# Antibody replacements against ribosomal silencing factor RsfS

The antibody covered a surface of Wolbachia RsfS made of a largely hydrophobic strand face, an adjoining helix, and a loop bearing both isoleucines and charged residues. Every structure and effect on binding described here was computed, not measured.

Target sequence: MEFIKDRIKSIIDQNKGHNIITFDVGDRTIIAKHIVIASGDSNRHVKALAEHIVKDLKRYYKIEIEGMHDGNWVVLSFQDIMVHIFKPEVREYYKIEALWQ

Starting Fv: VH: EVQLLESGGGLVQPGGSLRLSCAASGFTFKVYLMSWVRQAPGKGLEWVSSIIIPKTSTYYADSVKGRFTISRDNSKNTLYLQMNSLRAEDTAVYYCARGESPLGIGPGGMDVWGQGTTVTVSS VL: QAVLTQPASLSASPGASASLTCTLRSGISVDSKTIYWYQQKPGSPPQYLLRYYSDSNKQQGSGVPSRFSGSKDASANAGILLISGLQSEDEADYYCMIWHDKIAVFGGGTKLTVL

Predicted starting complex, target first:
């Protein structure tokens, strides 16, 4: 899991994603054990970040995707990892980081 | 205003089938974990099933595994429970419940509940 | 052995405090779990009260009075719902819940009587 999280963070960083935060949530929820949160600058950029992650990982994992159509908030899910990519205003609206602190 | 409204309950014979629906409104349905919870007459709460986005991540209580199928139609803001091979012990009020935070972000508690729909399995 | 155990009933006087326990099965540590609490009145659906993981990771349900609070007793391996300043409308059934092994588990419920 550490390799996969680090790889996702690297892909996001290389493609100009920002405000990358990770949480290790364990058994506190059914949803995932590892959560990665990042921001893109626009709907197009959010979708592009998601596409880069999928392109890199799809030959290893079956990746479930939601929100790709509009690009305000894209969710990628595979194994026990969930990746959330937001426009900054959507991320601020939901106060996402505070939910897991 | 967040609302959940269950429907599709009724009287059915053992071995029969029913499909429950839950119409959701007042929130972005597609990003929430959704659950079915049931309560037999005079008994406590029993979790039945949950569904997460992406749409195919589904979980079931052992007592219903293989007989019940949870699904959702995000375009219609509707959660479903297909119940097959019904037994007398499936008699209960069935509640639809929403996770407390957008799916994949919060702990996934059940913060909004519908009023329930009654399923009676009797000869 | 049940995953969560709650006493079947509890009585307390108006104005007093009630401490409702939710004990986890041996082998499941309360320290690693978020404990969810629900209230149910006769003829009504359950209502979310609060969740408690730690003092820095907890949440009150919308509109739930601050006299409802959560905590843990690690030595008893239990989640605690404290209701202070009991009022007659607090008479209800109270359920705890956790996520464990990809399933949600409810306790058997405690009927709180306010006399």

Numbering is sequential along each chain, and antibody residues are marked heavy or light. The starting Fv was the first running best.

## Variant 1

The replacements were heavy I105->H, heavy G108->W and light Y53->E. The isoleucine had rested against target H84, I96 and L99, the glycine had grazed target T29 and I31, and the tyrosine had met target R28.

The variant ranked lower and could not be placed reliably. Putting polar histidine into a hydrophobic patch may have contributed.

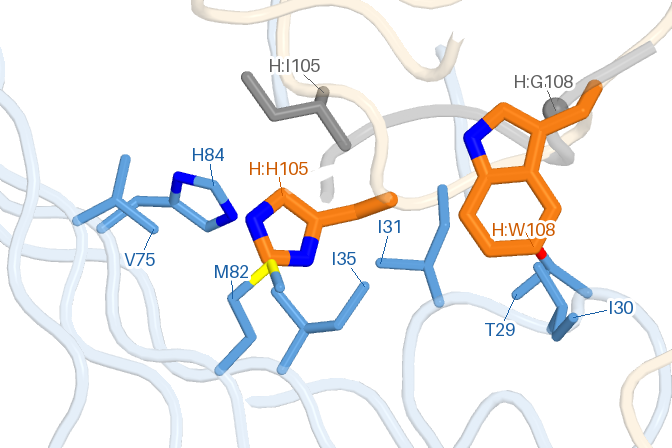
Heavy I105->H and G108->W overlaid on the earlier pose near target I31 and H84, with old side chains gray, new ones orange and target residues blue. Each close-up shows one of several predicted models, with close polar atoms joined by dashes; the text follows the consensus of the predictions, so the two can differ.

## Variant 2

Heavy I105->P accompanied light K33->R. The isoleucine's backbone had hydrogen-bonded to target W100, while the lysine had brushed target D27.

Predicted affinity was lower, and the pose was uncertain. Proline lacks an amide hydrogen and restricts the backbone, which may have disturbed heavy CDR3.

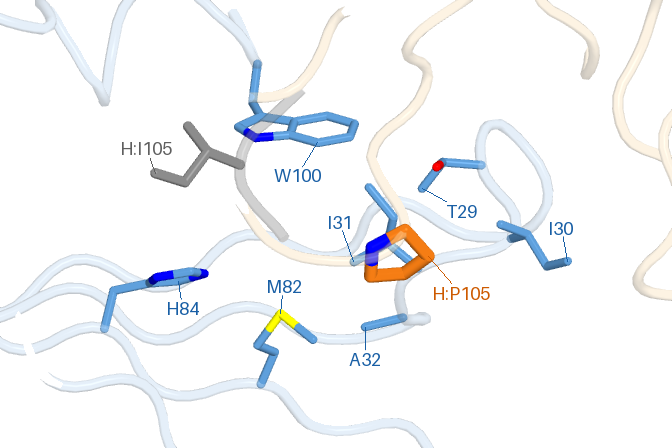
Heavy I105->P overlaid on the earlier pose near target H84 and W100.

## Variant 3

Heavy T56->V, heavy G104->L and light I103->L changed residues that had only skimmed the target, at E64, at I31 and M82, and at I30, respectively.

The combination was expected to hurt. No dependable pose emerged, though heavy position 104 may need glycine's small size or flexibility.

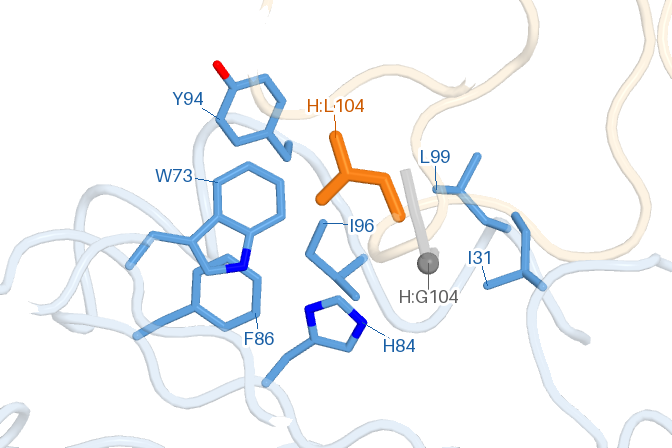
Heavy G104->L overlaid on the earlier pose near target W73, H84 and F86.

## Variant 4

This variant combined heavy K55->R, L103->Y and I105->L with light K102->R. Heavy K55 had lacked a steady partner, heavy L103 had grazed target M82 and H84, and heavy I105 had met target H84, I96 and L99. Light K102 had contacted target I30 and D80.

It ranked higher and became the running best. Heavy Y103 lay against target E66, W73 and V75, and heavy L105 against target W73, Y94, I96 and L99. Salt bridges appeared from heavy K30 to target E66 and from light K33 to target D27. Neither arginine gained partners, so fuller coverage of the aromatic patch seemed the likelier cause.

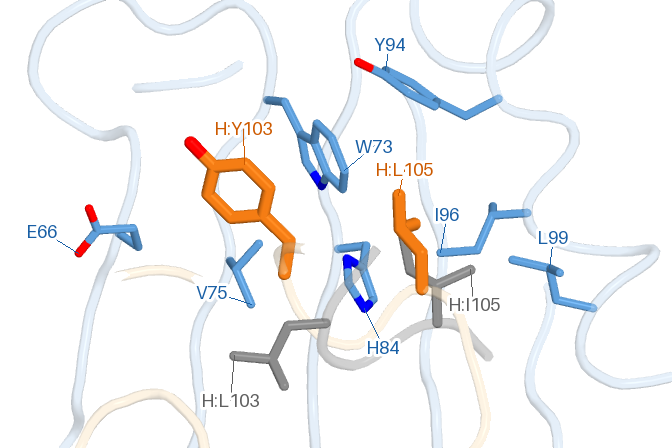
Heavy I105->L and L103->Y beside target E66, W73 and Y94.

## Variant 5

Heavy T56->G and G106->Y came with light H100->N. The threonine had touched target E64, the glycine had skimmed target T29, I31, L99 and W100, and the histidine had hydrogen-bonded to target D27.

Predicted affinity fell below the running best's. With no trustworthy pose, crowding by the tyrosine remained only a possibility.

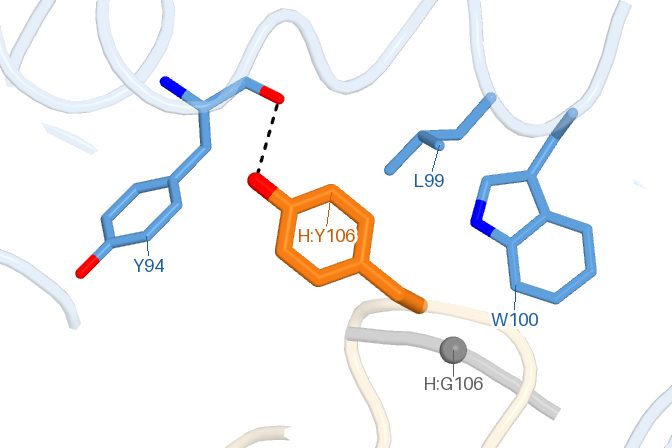
Heavy G106->Y near target Y94, L99 and W100.

## Variant 6

Light H100->K and D101->R altered residues hydrogen-bonded to target D27, the latter through its backbone.

The pair ranked lower. Both bonds vanished, along with light K33's salt bridge, and the arginine merely brushed target T29 and I30. Heavy CDR3 also lost packing against target L99 and W100. Geometry apparently mattered more than added positive charge.

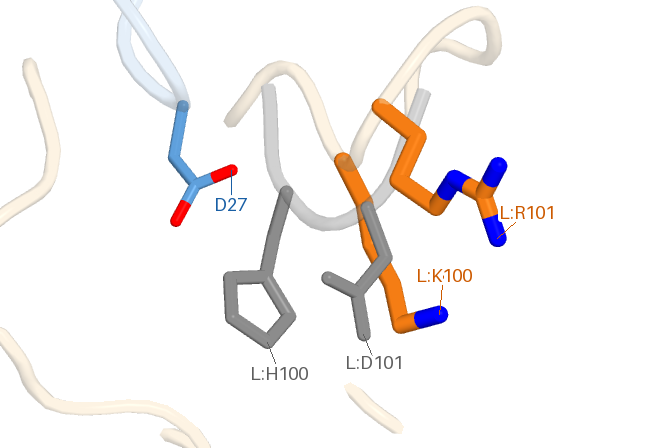
Light H100->K and D101->R near target D27.

## Variant 7

Heavy V31->T and I53->T replaced a valine lying against target E66 and an isoleucine grazing target S77 and M82.

Predicted affinity was higher, and both entered the running best. Neither threonine made firm contact, but target E66 gained packing from heavy P54 and a hydrogen bond from heavy Y103, suggesting an indirect benefit.

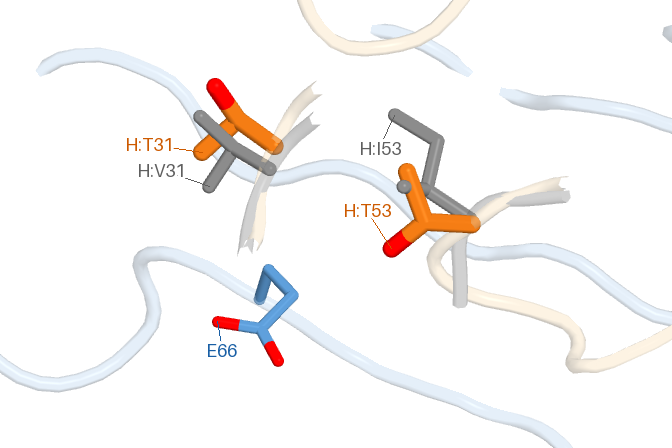
Heavy V31->T and I53->T near target E66.

## Variant 8

Heavy P107->A joined light S32->W and Y53->L. The proline had engaged target T29 and W100, the serine had brushed target R28, and the tyrosine had leaned on target R28 and Q101.

This variant ranked far lower. All three new residues made only glancing contact, and light W99 lost its packing against target R28 and T29. Removing the proline and tyrosine rings probably loosened the fit.

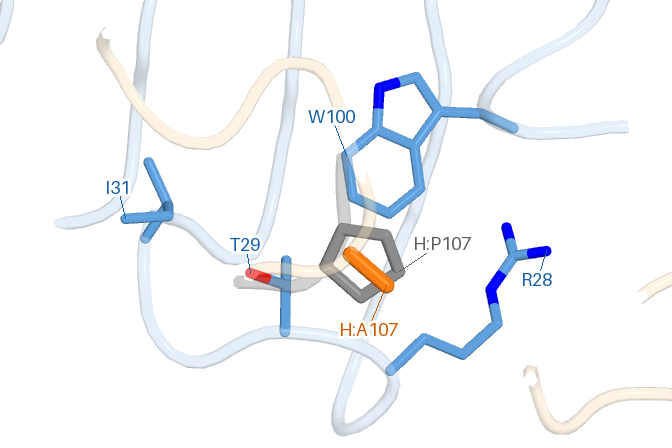
Heavy P107->A near target R28, T29 and W100.

## Variant 9

The replacements were heavy G108->D, light T34->E and light Y53->F. The glycine had grazed target I31 and the threonine target R28, while the tyrosine had covered target R28 and Q101.

Together they were expected to help, giving a new running best. Light E34 formed a salt bridge with target R28, a plausible source of the gain. Light F53 kept the ring contacts, and heavy D108 had no steady partner. Heavy L105 added packing against target F86 and a backbone hydrogen bond to target W100, although heavy Y103 and P107 lost their hydrogen bonds.

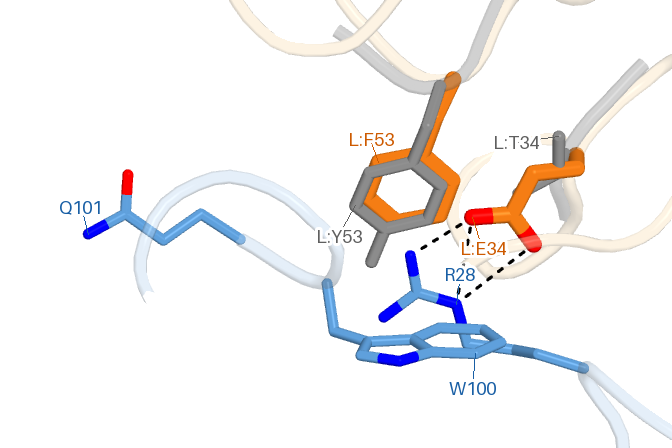
Light T34->E and Y53->F beside target R28, W100 and Q101.

## Variant 10

Heavy I52->W and D108->I accompanied light F53->I and N57->D. The isoleucine had met target I30 and I31, and the aspartate nothing steadily. The phenylalanine had covered target R28 and Q101, and the asparagine had hydrogen-bonded to target L99's backbone.

Predicted affinity was far lower, with no reliable placement. Tryptophan may have crowded the target loop, though no replacement was isolated.

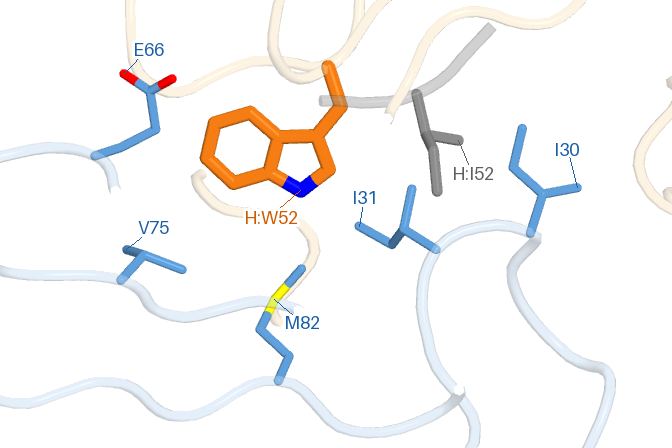
Heavy I52->W near target I30, I31 and M82.

## Variant 11

Heavy R55->P was paired with light F53->K. By now the arginine had touched target F78 and hydrogen-bonded to target S77 and the backbones of target I31 and Q79. The phenylalanine had met target R28 and Q101.

The variant ranked lower. Proline rested against target E64 and S77 without those bonds, and lysine put positive charge beside target R28. Either could explain the decline.

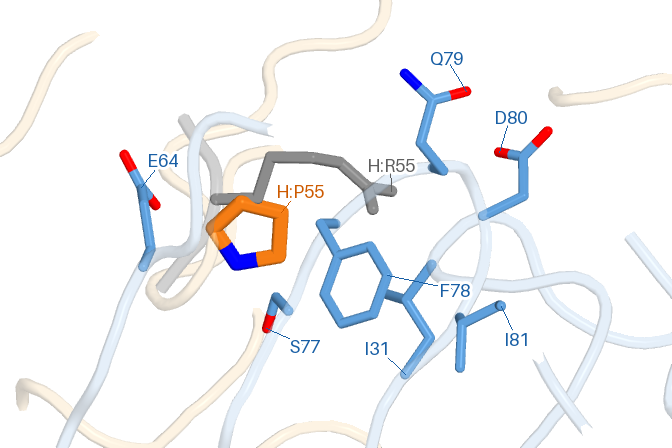
Heavy R55->P near target I31, S77 and Q79.

## Variant 12

Heavy P54->G, Y103->G and G104->L came with light F53->L. The proline and tyrosine had covered the strands around target E66 and V75, the glycine had skimmed target I31, I35 and W100, and the phenylalanine had met target R28 and Q101.

The set was expected to hurt greatly. Its pose was unresolved, but stripping side chains from the strand face was a likely cost.

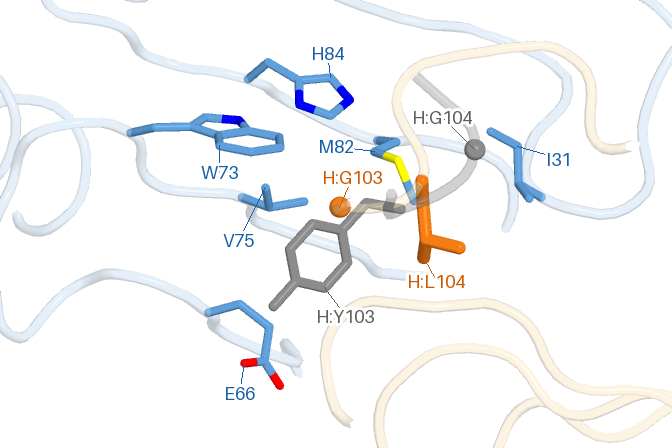
Heavy Y103->G and G104->L near target E66, W73 and V75.

## Variant 13

Heavy R55->P joined light K33->Y, F53->Y and R102->K. In order, the old residues had hydrogen-bonded around target S77, paired with target D27, covered target R28 and Q101, and bridged to target D80.

Predicted affinity was lower. Light K102 kept its bridge and light Y53 still met target R28, but light Y33 only grazed target D27 and the proline simply rested on target S77. Lost polar bonds were probably responsible.

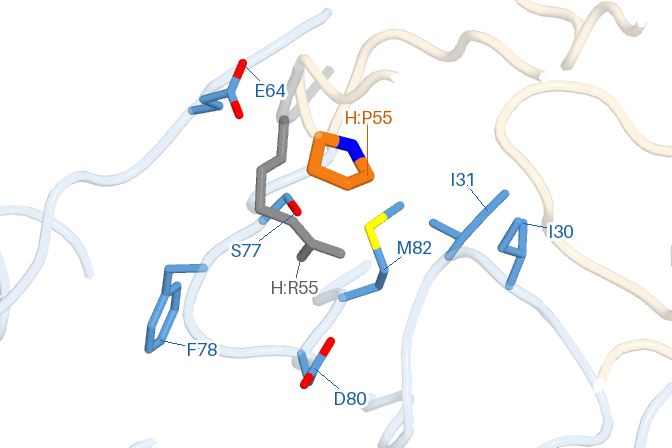
Heavy R55->P near target I31, S77 and F78.

## Variant 14

Light F53->Y and R102->W were tried together. The phenylalanine had met target R28 and Q101. The arginine had bonded to target D80 and the backbone of target I30, close to positively charged target K33.

The ranking was essentially unchanged, and the running best stayed. Tyrosine preserved the ring contacts, while tryptophan lay against target I30 and K33. New packing and relieved repulsion may have offset the lost bonds, including those from light H100 and D101 to target D27.

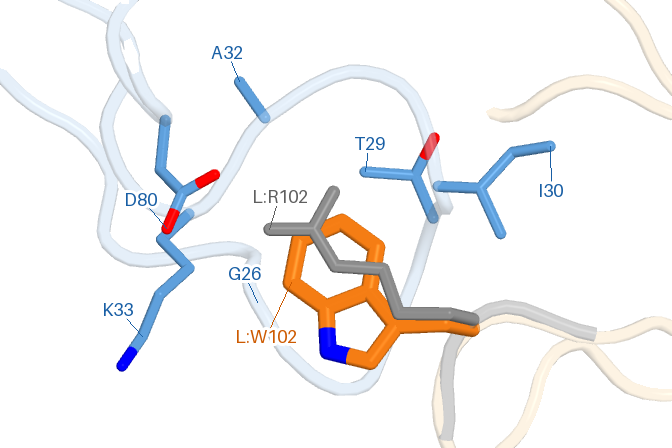
Light R102->W beside target I30, K33 and D80.

## Variant 15

Heavy P54->H accompanied light N57->S. The proline had nestled among target E64, E66, V75, S77 and M82, and the asparagine had bonded to target L99's backbone.

The pair ranked far lower. Serine kept that bond and added contacts with target R28 and Q101, whereas histidine only skimmed target E64, I65 and E66. Losing the compact proline was the likelier cause.

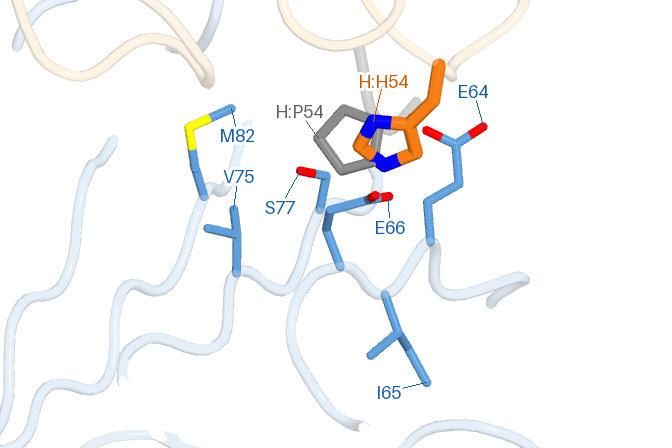
Heavy P54->H near target E64, V75 and M82.

## Variant 16

Heavy P54->H and R55->M joined light N57->L and H100->D. The heavy pair had gripped the strands around target S77, while the light pair had hydrogen-bonded to target L99 and D27, respectively.

Predicted affinity was far lower. Leucine reached target L99, W100 and Q101, but the heavy pair largely disengaged. Light D100 faced like-charged target D27, which lost its bridge to light K33. Lost packing and repulsion probably both contributed.

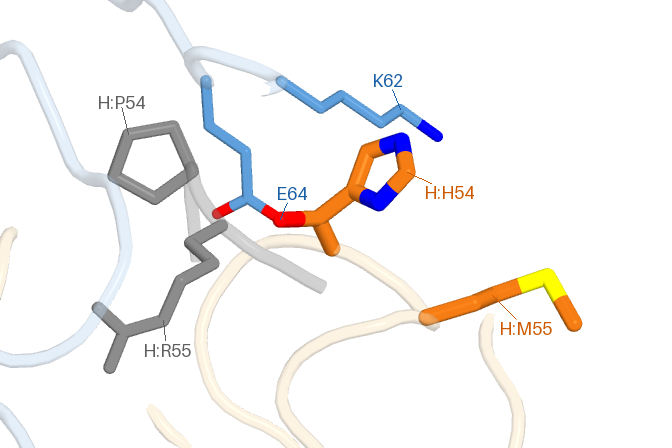
Heavy P54->H and R55->M near target K62 and E64, with the old binder overlaid on the new pose.

## The resulting design

Variant 9 was the overall best, carrying the replacements from variants 4, 7 and 9. It ranked far higher than the start, with a confidently predicted interface.

Final Fv: VH: EVQLLESGGGLVQPGGSLRLSCAASGFTFKTYLMSWVRQAPGKGLEWVSSIITPRTSTYYADSVKGRFTISRDNSKNTLYLQMNSLRAEDTAVYYCARGESPYGLGPDGMDVWGQGTTVTVSS VL: QAVLTQPASLSASPGASASLTCTLRSGISVDSKEIYWYQQKPGSPPQYLLRYFSDSNKQQGSGVPSRFSGSKDASANAGILLISGLQSEDEADYYCMIWHDRIAVFGGGTKLTVL

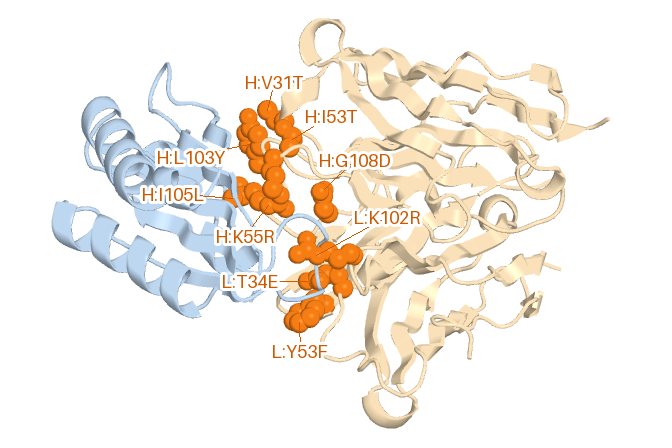
The final complex, with the target pale blue, the binder pale orange and side chains differing from the start as orange spheres.

## What the predictions favored

On the strands and helix, the predictions favored compact proline at heavy 54, hydrogen-bonding arginine at heavy 55, tyrosine at heavy 103 and leucine at heavy 105. Heavy L33, I52 and Y59 covered the target's loop isoleucines, and heavy P107 met target W100.

The target's charged loop suited light K33 and H100 beside target D27, with light E34 and an aromatic ring at light 53 beside target R28. Light 102 tolerated arginine or tryptophan.

The predictions disfavored bulk at heavy 52, 104 and 106, histidine or proline at heavy 105, loss of the interface prolines or heavy R55, and like charges near target D27 or R28. Because replacements always came in groups, these single-position preferences remained inferences.